The target is a DUF3244 domain-containing protein from a Flavobacteriaceae bacterium.

Target sequence (residues named without a prefix): MKKLLLIGFIFFAVISSGFSKSGLTIPVNQTFILGELNAKNYSAEFANVSEFKVLITIQSKTSAQILNELELQPNQKIKLFISKDEIAYFKNDNEQVVKVSLDLNKGVEGMRYIKEK

Starting antibody Fv (heavy chain H: and light chain L:, each numbered sequentially): VH: EVQLQESGPSLVKPSQTLSLTCSVTGDSISSTRWSWIRKFPGNKLEYMGYISSDGSTYYHPSLKSRISITRDTSKNQHYLQLSSVTTEDTATYYCANGSGTYWGEGTLVTVSA VL: DIVLTQSPATLSVTPGDSVSLSCRASQSVRIFLHWYQQKSHESPRLLIKYMDQRNSGIPSRFSGSGSGTDFTLSINSVETEDFGMYFCQQSNNRQYTFGGGTKLEIK

Folding the sequences together gives this model.
């Protein structure tokens, strides 16, 4: 039997030019993708505002190499400079929805979700 | 409360396989990453490898040909196997969770003829 | 491999002194630098994660700073229970290495 990979596209509004603060809701068994189509270096502050960890992976666009892995614990906040050549993945493998506050120093292109089964 | 406990032999002969078990209570081993670390005489620490929540593994390159980390989710245990040991593998072996917030007590393994 | 060089190897102090322990990486580890304490006959204890974030339950006299290749663990007003080994550890580029350690001992 063929398994379908469901790809969800969610476009959320950039709140202001040059700065963006968003609340992300990441459904069970989904991954939020940040910076896939982005052409500029940026800084991002991630705050886990839920009670479950979020798995974060930084990957090189050009080599597909995994550069960094971290678990963002409940109430943990991380600020990271992200290269235009990097993609950030936010994976929810919990049985509950997780929420991440995302504060960007500029608009970032190519935000979307993937569901993995 | 998460607790980890290492178990296995304290004495292993050269060329044999060292096998250790980490028993976890207070959390499911499928929820996070689980690591093995060892401390040599002289207070040197070496990160050996981990098993991720999806069952994939990472091993330190110097150990890659000799190490295996596996798990049994029904027993909530994960395992370290290190083959072809020498006296240089004498160390205290620890298991820990992925964030490093919880560690086992450690178990001293001596490799000696 | 990314090499972490800790200095000094041994630091002798009197309780109440303030100290700084250094960790230098052979190449940038970005923010992916962590600090552990290990006392005799105990397991390692995570103090600082991601350069400057105190782990839950760690006293405020411990703080971390630095970036890229140069990192510092500071202990303000050392207490008697603080004596022991201190290790930095990095997790950049999926390379997990420890520094050689600094021994903090009573003068």
């Amino acid at each position: 039997m063929k398994k379908l990979l469901l790809i969800g596209f969610i476009f959320f509004a950039v709140i202001s030019s040059g700065f963006s603060k968003s609340g992300l809701t990441i459904p069970v068994n989904q991954t939020f993708i940040l910076g896939e189509l982005n052409a500029k270096n940026y800084s991002a502050e991630f705050a886990n505002v839920s009670e479950f960890k979020v798995l974060i992976t930084i990957q090189s666009k050009t080599s597909a190499q995994i550069l960094n892995e971290l678990e963002l614990q409940p109430n943990q906040k991380i600020k990271l400079f992200i290269s235009k050549d990097e993609i950030a993945y936010f994976k929810n493998d919990n049985e509950q929805v997780v929420k991440v506050s995302l504060d960007l120093n500029k608009g970032v292109e190519g935000m979307r979700y993937i569901k993995e089964k | 409360e998460v607790q980890l406990q290492e178990s296995g032999p304290s004495l292993v002969k050269p060329s044999q396989t060292l096998s250790l078990t980490c028993s976890v209570t207070g959390d499911s081993i499928s929820s996070t990453r689980w690591s093995w670390i060892r401390k040599f005489p002289g207070n040197k620490l070496e990160y050996m490898g981990y098993i991720s929540s999806d069952g994939s593994t990472y091993y330190h390159p110097s150990l890659k040909s000799r190490i295996s980390i596996t798990r049994d989710t029904s027993k909530n245990q994960h395992y370290l196997q290190l083959s072809s040991v020498t006296t240089e593998d004498t160390a205290t072996y620890y298991c820990a969770n992925g964030s490093g917030t919880y560690w086992g007590e450690g178990t001293l393994v001596t490799v000696s003829a | 491999d990314i090499v972490l060089t800790q200095s000094p190897a041994t630091l002798s102090v009197t309780p109440g002194d303030s100290v700084s322990l250094s960790c230098r990486a052979s190449q940038s580890v970005r923010i992916f630098l962590h600090w552990y304490q290990q006392k005799s006959h105990e397991s390692p204890r995570l103090l600082i994660k991601y350069m400057d974030q105190r782990n839950s339950g760690i006293p405020s006299r411990f703080s971390g700073s630095g970036s890229g290749t140069d990192f510092t663990l500071s202990i303000n007003s050392v207490e008697t229970e603080d004596f022991g080994m201190y290790f930095c550890q990095q997790s950049n580029n999926r390379q997990y290495t420890f520094g050689g350690g600094t021994k903090l001992e009573i003068k």

All structures and binding effects here are model predictions, and experiments might show something different.

## Design 1

The starting Fv receives asparagine in place of H:Arg33 and threonine in place of L:Tyr50. The arginine only grazes the target's Glu69 and Glu71, while the tyrosine rests against Leu70, Gln76 and Ile78.

This variant shows far poorer predicted binding, so the starting Fv remains the current lead. No reliable bound arrangement emerges. Losing the ring's broad surface or the positive charge near two glutamates could each be responsible.

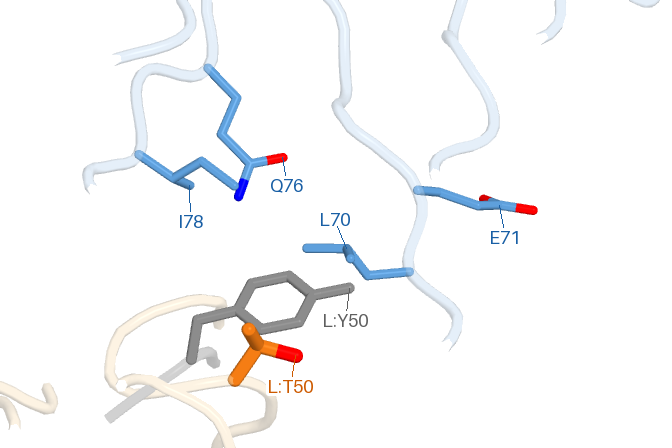
Threonine in place of L:Tyr50 near Leu70, Glu71, Gln76 and Ile78, with the old side chain gray, the new one orange and target residues blue. In every panel, a dashed line is a polar contact in that particular model; some don't hold up in repeat predictions, and the text doesn't count them.

## Design 2

Leucine goes in place of L:Phe32, which lies against Asn68, Leu70 and Leu80. Threonine goes in place of L:Asn93, whose backbone hydrogen-bonds to that of Leu67.

Under these replacements, predicted affinity goes up, and this design becomes the current lead. L:Leu32 keeps only the Leu80 contact, and L:Thr93 just brushes Leu67 and Asn68. Elsewhere, H:Arg33 gains hydrogen bonds to Glu69 and Glu71, and L:Lys49 gains one to Gln76. Two bonds to Asn68 disappear, as does the contact between L:Tyr50 and Leu70. The benefit may come from the Fv settling differently, though neither replacement can be credited alone.

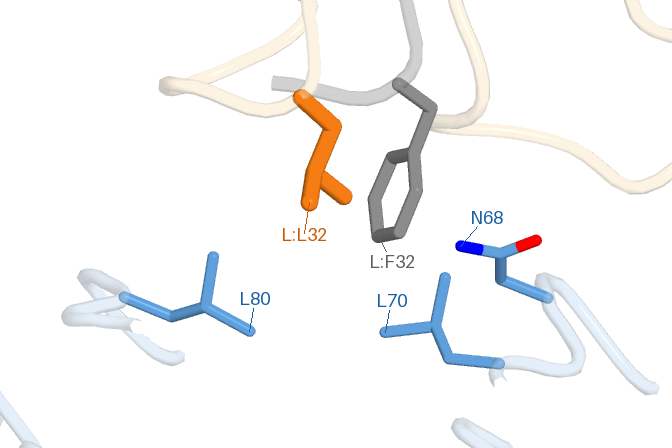
Leucine in place of L:Phe32, with Asn68, Leu70 and Leu80.

## Design 3

This design has tyrosine in place of H:Ser53, which hydrogen-bonds to Asp93, and asparagine in place of L:Arg94, which lies along Ile66, Asn68 and Glu69.

With these replacements, the binder is predicted to hold the target far less tightly, and both are dropped. Its placement on the target is uncertain. Tyrosine may crowd a spot suited to a small hydroxyl, or asparagine may lack the reach and charge of arginine.

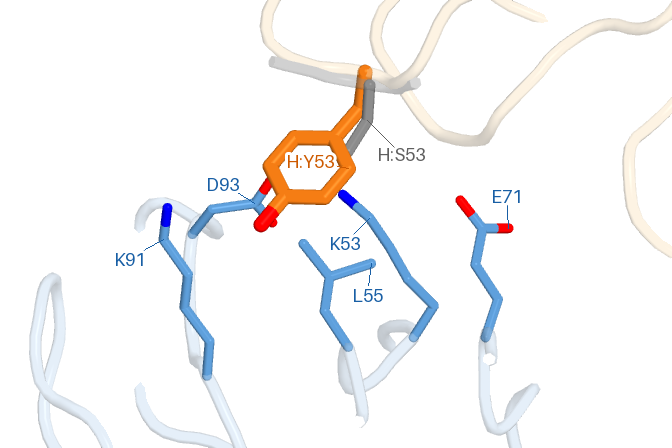
Tyrosine in place of H:Ser53, laid onto the earlier design's pose, with Lys53, Leu55, Glu71, Lys91 and Asp93.

## Design 4

Asparagine in place of H:Arg33 is paired with tyrosine in place of H:Ser99. The arginine now hydrogen-bonds to the Glu69 backbone and, through its own backbone, to Glu71. The serine has only a glancing contact with Gln73.

Carrying this pair, the Fv is predicted to be a much weaker binder than the current lead. Again there is no dependable model of the complex. Both designs lacking H:Arg33 behave this way, which suggests that it matters, although each has a second replacement.

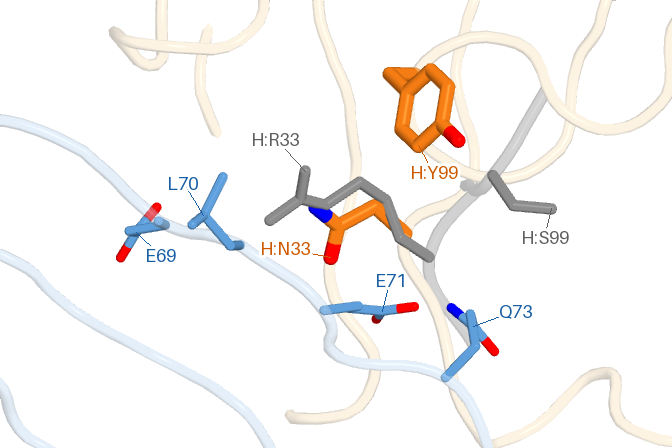
Asparagine in place of H:Arg33 and tyrosine in place of H:Ser99, laid onto the earlier design's pose, with Glu69, Leu70, Glu71 and Gln73.

## Design 5

The only change is arginine in place of L:Tyr50, the CDR-L2 ring that covers Gln76 and Ile78.

The arginine variant shows much poorer predicted binding and is set aside. It finds no convincing position on the target. A flexible, charged side chain is probably a poor substitute for a flat ring against hydrophobic Ile78.

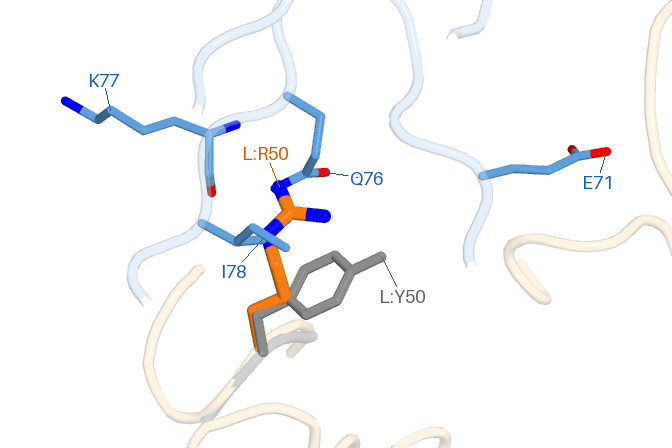
Arginine in place of L:Tyr50, laid onto the earlier design's pose, with Glu71, Gln76, Lys77 and Ile78.

## Design 6

Asparagine goes in place of L:Ile31, a CDR-L1 residue that sits against Leu80.

Under this replacement, computed affinity goes down sharply, and the isoleucine stays. Asparagine hydrogen-bonds to the Lys79 backbone but gives up the Leu80 contact. The bonds from L:Lys49 and L:Gln53 to Gln76 vanish, and the heavy chain's contacts shift. One new polar bond apparently cannot repay the loss of nonpolar packing here.

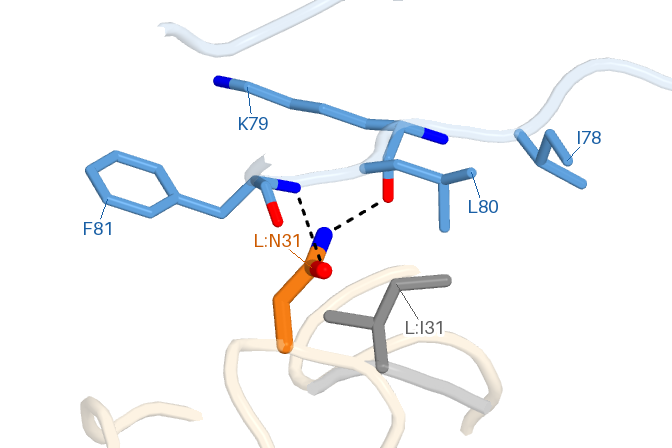
Asparagine in place of L:Ile31, with Ile78, Lys79, Leu80 and Phe81.

## Design 7

This design has arginine in place of H:Ser52 in CDR-H2 and serine in place of H:Gly98 in CDR-H3. Neither original residue touches the target consistently.

With these replacements, the binder is predicted to grip the target more tightly, and it becomes the current lead. H:Arg52 forms a salt bridge with Glu69, and H:Ser98 hydrogen-bonds to Glu71. H:Ser99 settles against Gln73, while H:Ser53 lets go of Asp93. Two unused positions now supply partners for the glutamates, a likely source of the gain, though their separate shares are unknown.

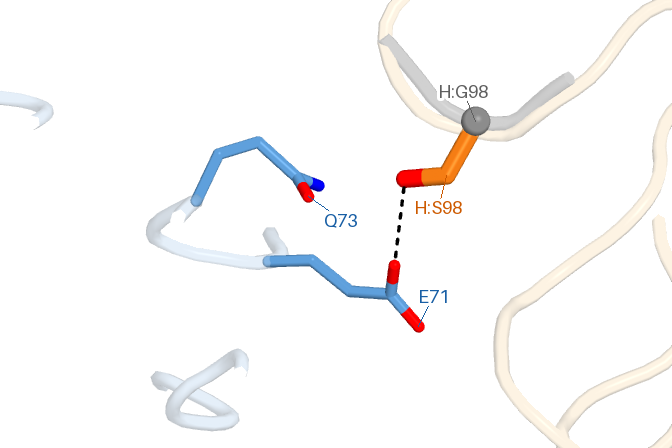
Serine in place of H:Gly98, with Glu71 and Gln73.

## Design 8

Aspartate goes in place of L:Asn55, a CDR-L2 residue with no lasting target contact.

Carrying the aspartate, the Fv is predicted to bind about as well as the current lead, so the replacement is not kept. The new residue also stays clear of the target, and H:Ser53 regains its bond to Asp93. The added charge is probably too remote to matter.

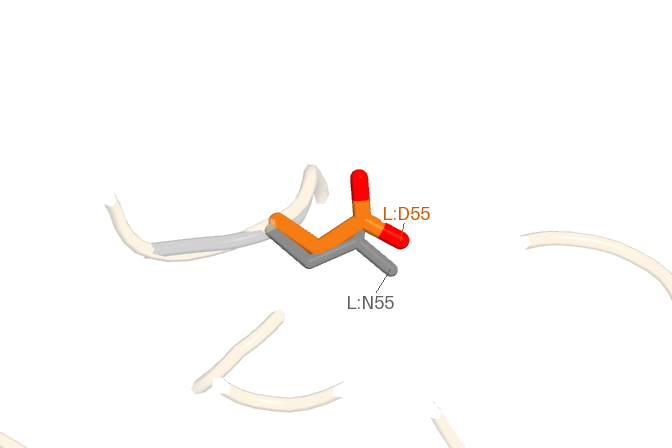
Aspartate in place of L:Asn55, with no target residue close enough to be drawn.

## Design 9

Arginine goes in place of L:Tyr96, which hydrogen-bonds from CDR-L3 to the Glu69 backbone.

This variant shows better predicted binding and takes over as the current lead. Arginine keeps that bond and adds one to Asn68. The L:Asn92 backbone also bonds to Asn68, H:Arg33 leans on Glu71 and H:Ser53 reaches Asp93, while H:Ser99 leaves Gln73. With several hydrogen-bond donors, arginine can engage two neighboring residues at once, which probably explains the gain.

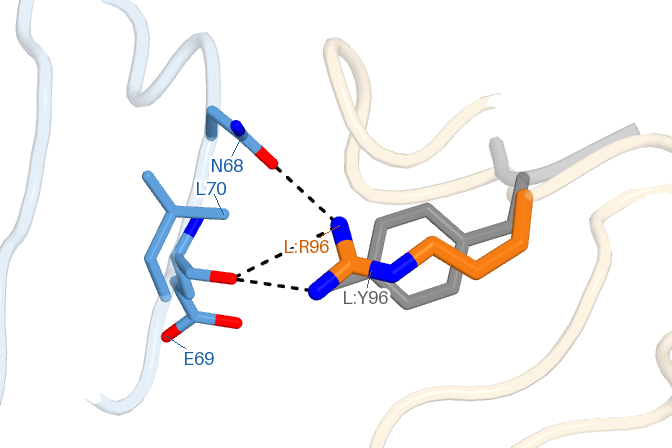
Arginine in place of L:Tyr96, with Asn68, Glu69 and Leu70.

## Design 10

Isoleucine in place of L:Tyr50 comes with serine in place of L:Thr93. The tyrosine covers Gln76 and Ile78, and the threonine skims Leu67 and Asn68.

Under this pair, predicted affinity falls steeply, and neither replacement is kept. Both new residues touch the same partners as before, but L:Ile31 loses Leu80, and L:Lys49 and L:Gln53 lose their bonds to Gln76. The tyrosine's shape may help seat its neighbors, although the serine could contribute to the loss.

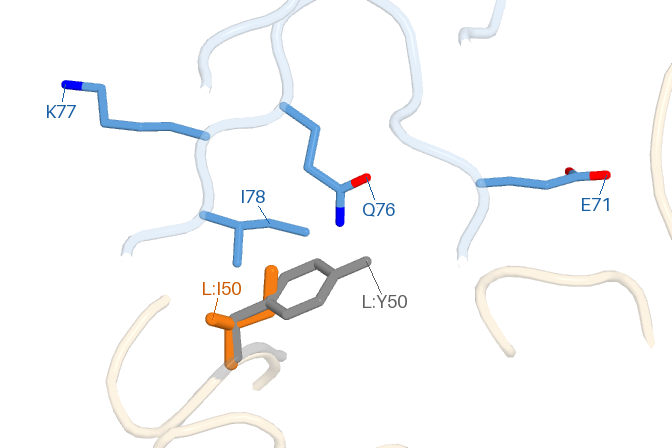
Isoleucine in place of L:Tyr50, with Glu71, Gln76, Lys77 and Ile78.

## Design 11

Arginine goes in place of L:Lys49, a framework residue bonded to Gln76. Lysine goes in place of L:Arg96, which bonds to Asn68 and the Glu69 backbone.

With these replacements, the binder is expected to hold the target less tightly, and the current lead stands. L:Arg49 scarcely reaches Gln76, and L:Lys96 makes no stable contact. Both positions keep their charge yet lose their hydrogen bonds, so side-chain geometry seems to count.

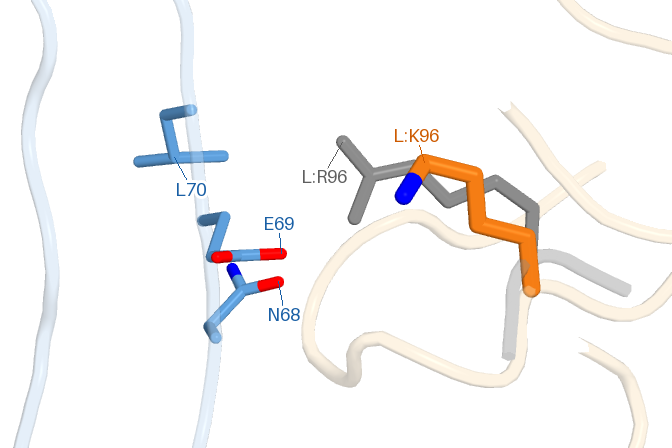
Lysine in place of L:Arg96, with Asn68, Glu69 and Leu70.

## Design 12

This design has aspartate in place of H:Ser31 and serine in place of L:Asn92. The original residues hydrogen-bond through their backbones, to Lys53 and Asn68 respectively.

Carrying both, the Fv is predicted to be a far weaker binder than the current lead. L:Ser92 keeps its bond, but H:Asp31 merely rests on Lys53 without forming a salt bridge. H:Thr32 and H:Arg33 lose their bonds to Glu71, and L:Ile31 loses Leu80. New contacts, including bonds from H:Arg52 to Ile56 and Thr57, apparently do not compensate. The added negative charge may disturb CDR-H1 near Glu71, but it is not tested alone.

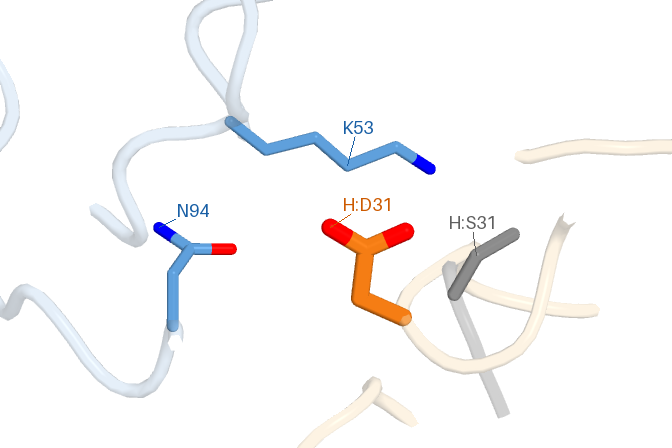
Aspartate in place of H:Ser31, with Lys53 and Asn94.

## Design 13

Histidine goes in place of H:Thr32, which hydrogen-bonds from CDR-H1 to Glu71.

The histidine variant shows poorer predicted binding and is not kept. The ring hardly meets Glu71, and H:Ser98 loses its bond to the same glutamate. A compact hydroxyl side chain seems to fit best where several donors gather around one carboxylate.

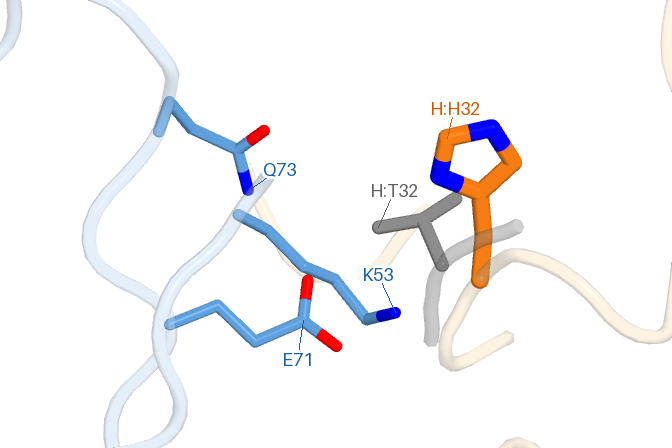
Histidine in place of H:Thr32, with Lys53, Glu71 and Gln73.

## Design 14

Tyrosine goes in place of H:Ser31, whose backbone bonds to Lys53. Phenylalanine goes in place of L:Thr93, which lightly touches Leu67 and Asn68.

Under these replacements, computed affinity drops a long way, and both are discarded. H:Tyr31 keeps the original bond, adds one to the Lys53 backbone and lies against that residue. L:Phe93 remains peripheral. H:Ser98 gains a bond to Gln73, while H:Arg33 stops packing against Glu71 and L:Arg94 loses its backbone bond to Asn68. These mixed changes do not explain so large a decline.

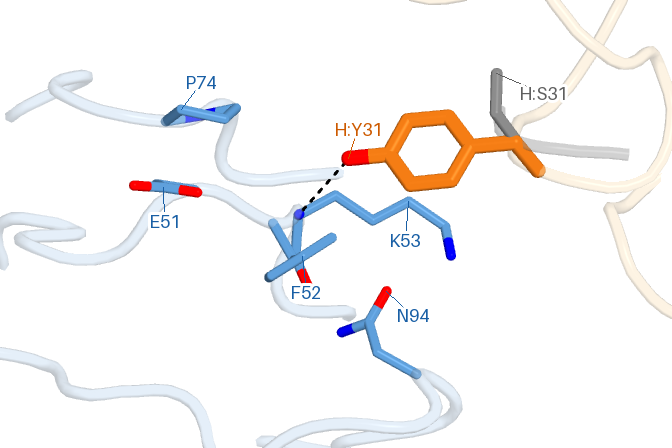
Tyrosine in place of H:Ser31, with Glu51, Phe52, Lys53, Pro74 and Asn94.

## Design 15

Tryptophan in place of L:Tyr50 is combined with leucine in place of L:Ser91. The tyrosine lies on Gln76 and Ile78, and the serine's backbone bonds to Asn68.

With this pair, the binder is predicted to attach less tightly, leaving the current lead unchanged. Tryptophan extends the packing to Leu70, leucine keeps the backbone bond, and H:Arg33 gains a salt bridge with Glu71. However, both bonds to Gln76 disappear again, as does the one from L:Arg94 to Asn68. Tyrosine may be the right size to leave those Gln76 bonds intact, though the leucine's part is unknown.

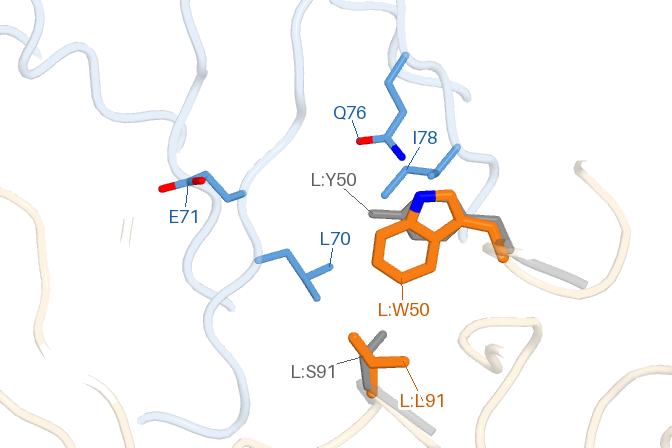
Tryptophan in place of L:Tyr50 and leucine in place of L:Ser91, with Leu70, Glu71, Gln76 and Ile78.

## Design 16

Isoleucine goes in place of L:Asn92, whose backbone bonds to Asn68. Serine goes in place of L:Arg96, which bonds to Asn68 and the Glu69 backbone.

Carrying these, the Fv is expected to be a much weaker binder than the current lead. No trustworthy bound structure results. Serine is probably too short to make the arginine's bonds, and the branched isoleucine may also disturb CDR-L3.

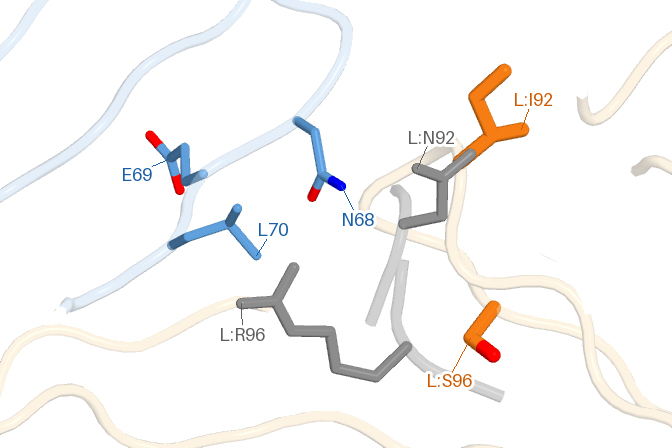
Isoleucine in place of L:Asn92 and serine in place of L:Arg96, with Asn68, Glu69 and Leu70.

## Design 17

Lysine goes in place of H:Ser98, which hydrogen-bonds to Glu71.

The lysine variant shows far poorer predicted binding, and the serine stays. Lysine bonds to the Glu69 backbone instead of Glu71. H:Arg33 loses its own bond to that backbone and forms a salt bridge with Glu71. The long side chain seems to overshoot and compete with the arginine, so extra positive charge does not automatically help near these glutamates.

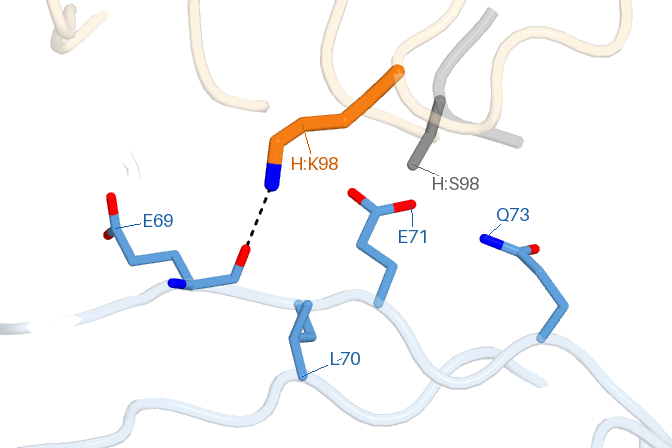
Lysine in place of H:Ser98, with Glu69, Leu70, Glu71 and Gln73.

## Design 18

This design has alanine in place of H:Thr32 and leucine in place of H:Tyr50. The original residues hydrogen-bond to Glu71 and Glu69 respectively.

Under these replacements, predicted affinity goes down, and neither is kept. Alanine only grazes Lys53 and Glu71, and leucine has no lasting contact. H:Arg33 loses its bond to Glu69, while L:Arg94 trades bonds to Ile66 and Asn68 for contact with Leu67. Removing a hydroxyl partner from each glutamate is the likely cost.

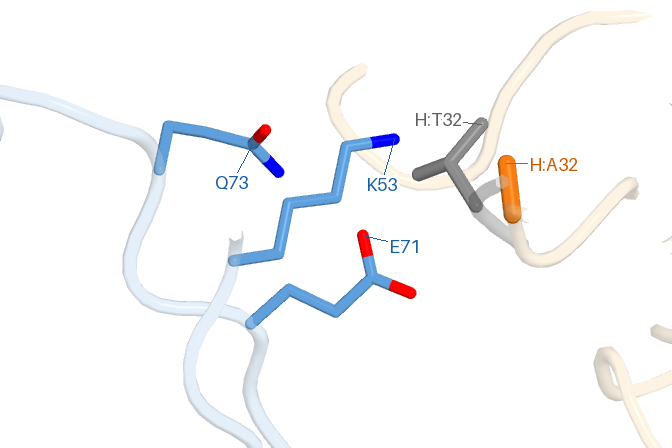
Alanine in place of H:Thr32, with Lys53, Glu71 and Gln73.

## What the target wants

Design 9 is the best overall, with a confidently modelled interface and far better predicted binding than the starting Fv. It carries H:Arg52, H:Ser98, L:Leu32, L:Thr93 and L:Arg96.

Final sequence: VH: EVQLQESGPSLVKPSQTLSLTCSVTGDSISSTRWSWIRKFPGNKLEYMGYIRSDGSTYYHPSLKSRISITRDTSKNQHYLQLSSVTTEDTATYYCANSSGTYWGEGTLVTVSA VL: DIVLTQSPATLSVTPGDSVSLSCRASQSVRILLHWYQQKSHESPRLLIKYMDQRNSGIPSRFSGSGSGTDFTLSINSVETEDFGMYFCQQSNTRQRTFGGGTKLEIK

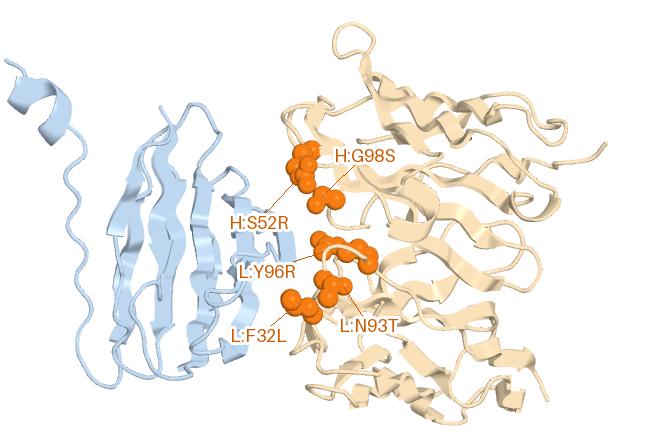
The final complex, with the target pale blue, the binder pale orange and the side chains that differ from the start as orange spheres.

The predictions favor well-placed hydrogen-bond donors along the target strand running through Asn68, Glu69 and Glu71. Arginines suit H:33, H:52, L:94 and L:96, with the clearest evidence at L:96. Small hydroxyl side chains at H:32 and H:98 serve Glu71, H:Tyr50 serves Glu69, and the CDR-L3 backbone holds Asn68.

On the neighboring strand, they favor aliphatic residues at L:31 and L:32 against Leu80, and tyrosine at L:50 over Gln76 and Ile78, with L:Lys49 and L:Gln53 bonding to Gln76. At the edges, the best design retains L:Arg30 paired with Glu86, and serines at H:31 and H:53 meeting Lys53 and Asp93.

The predictions argue against a polar residue at L:31, bulky side chains at H:32 or H:98, and any of the replacements tried for L:Tyr50. They also discourage treating lysine and arginine as interchangeable, or adding a contact at the expense of the existing bonds to Glu71 and Gln76.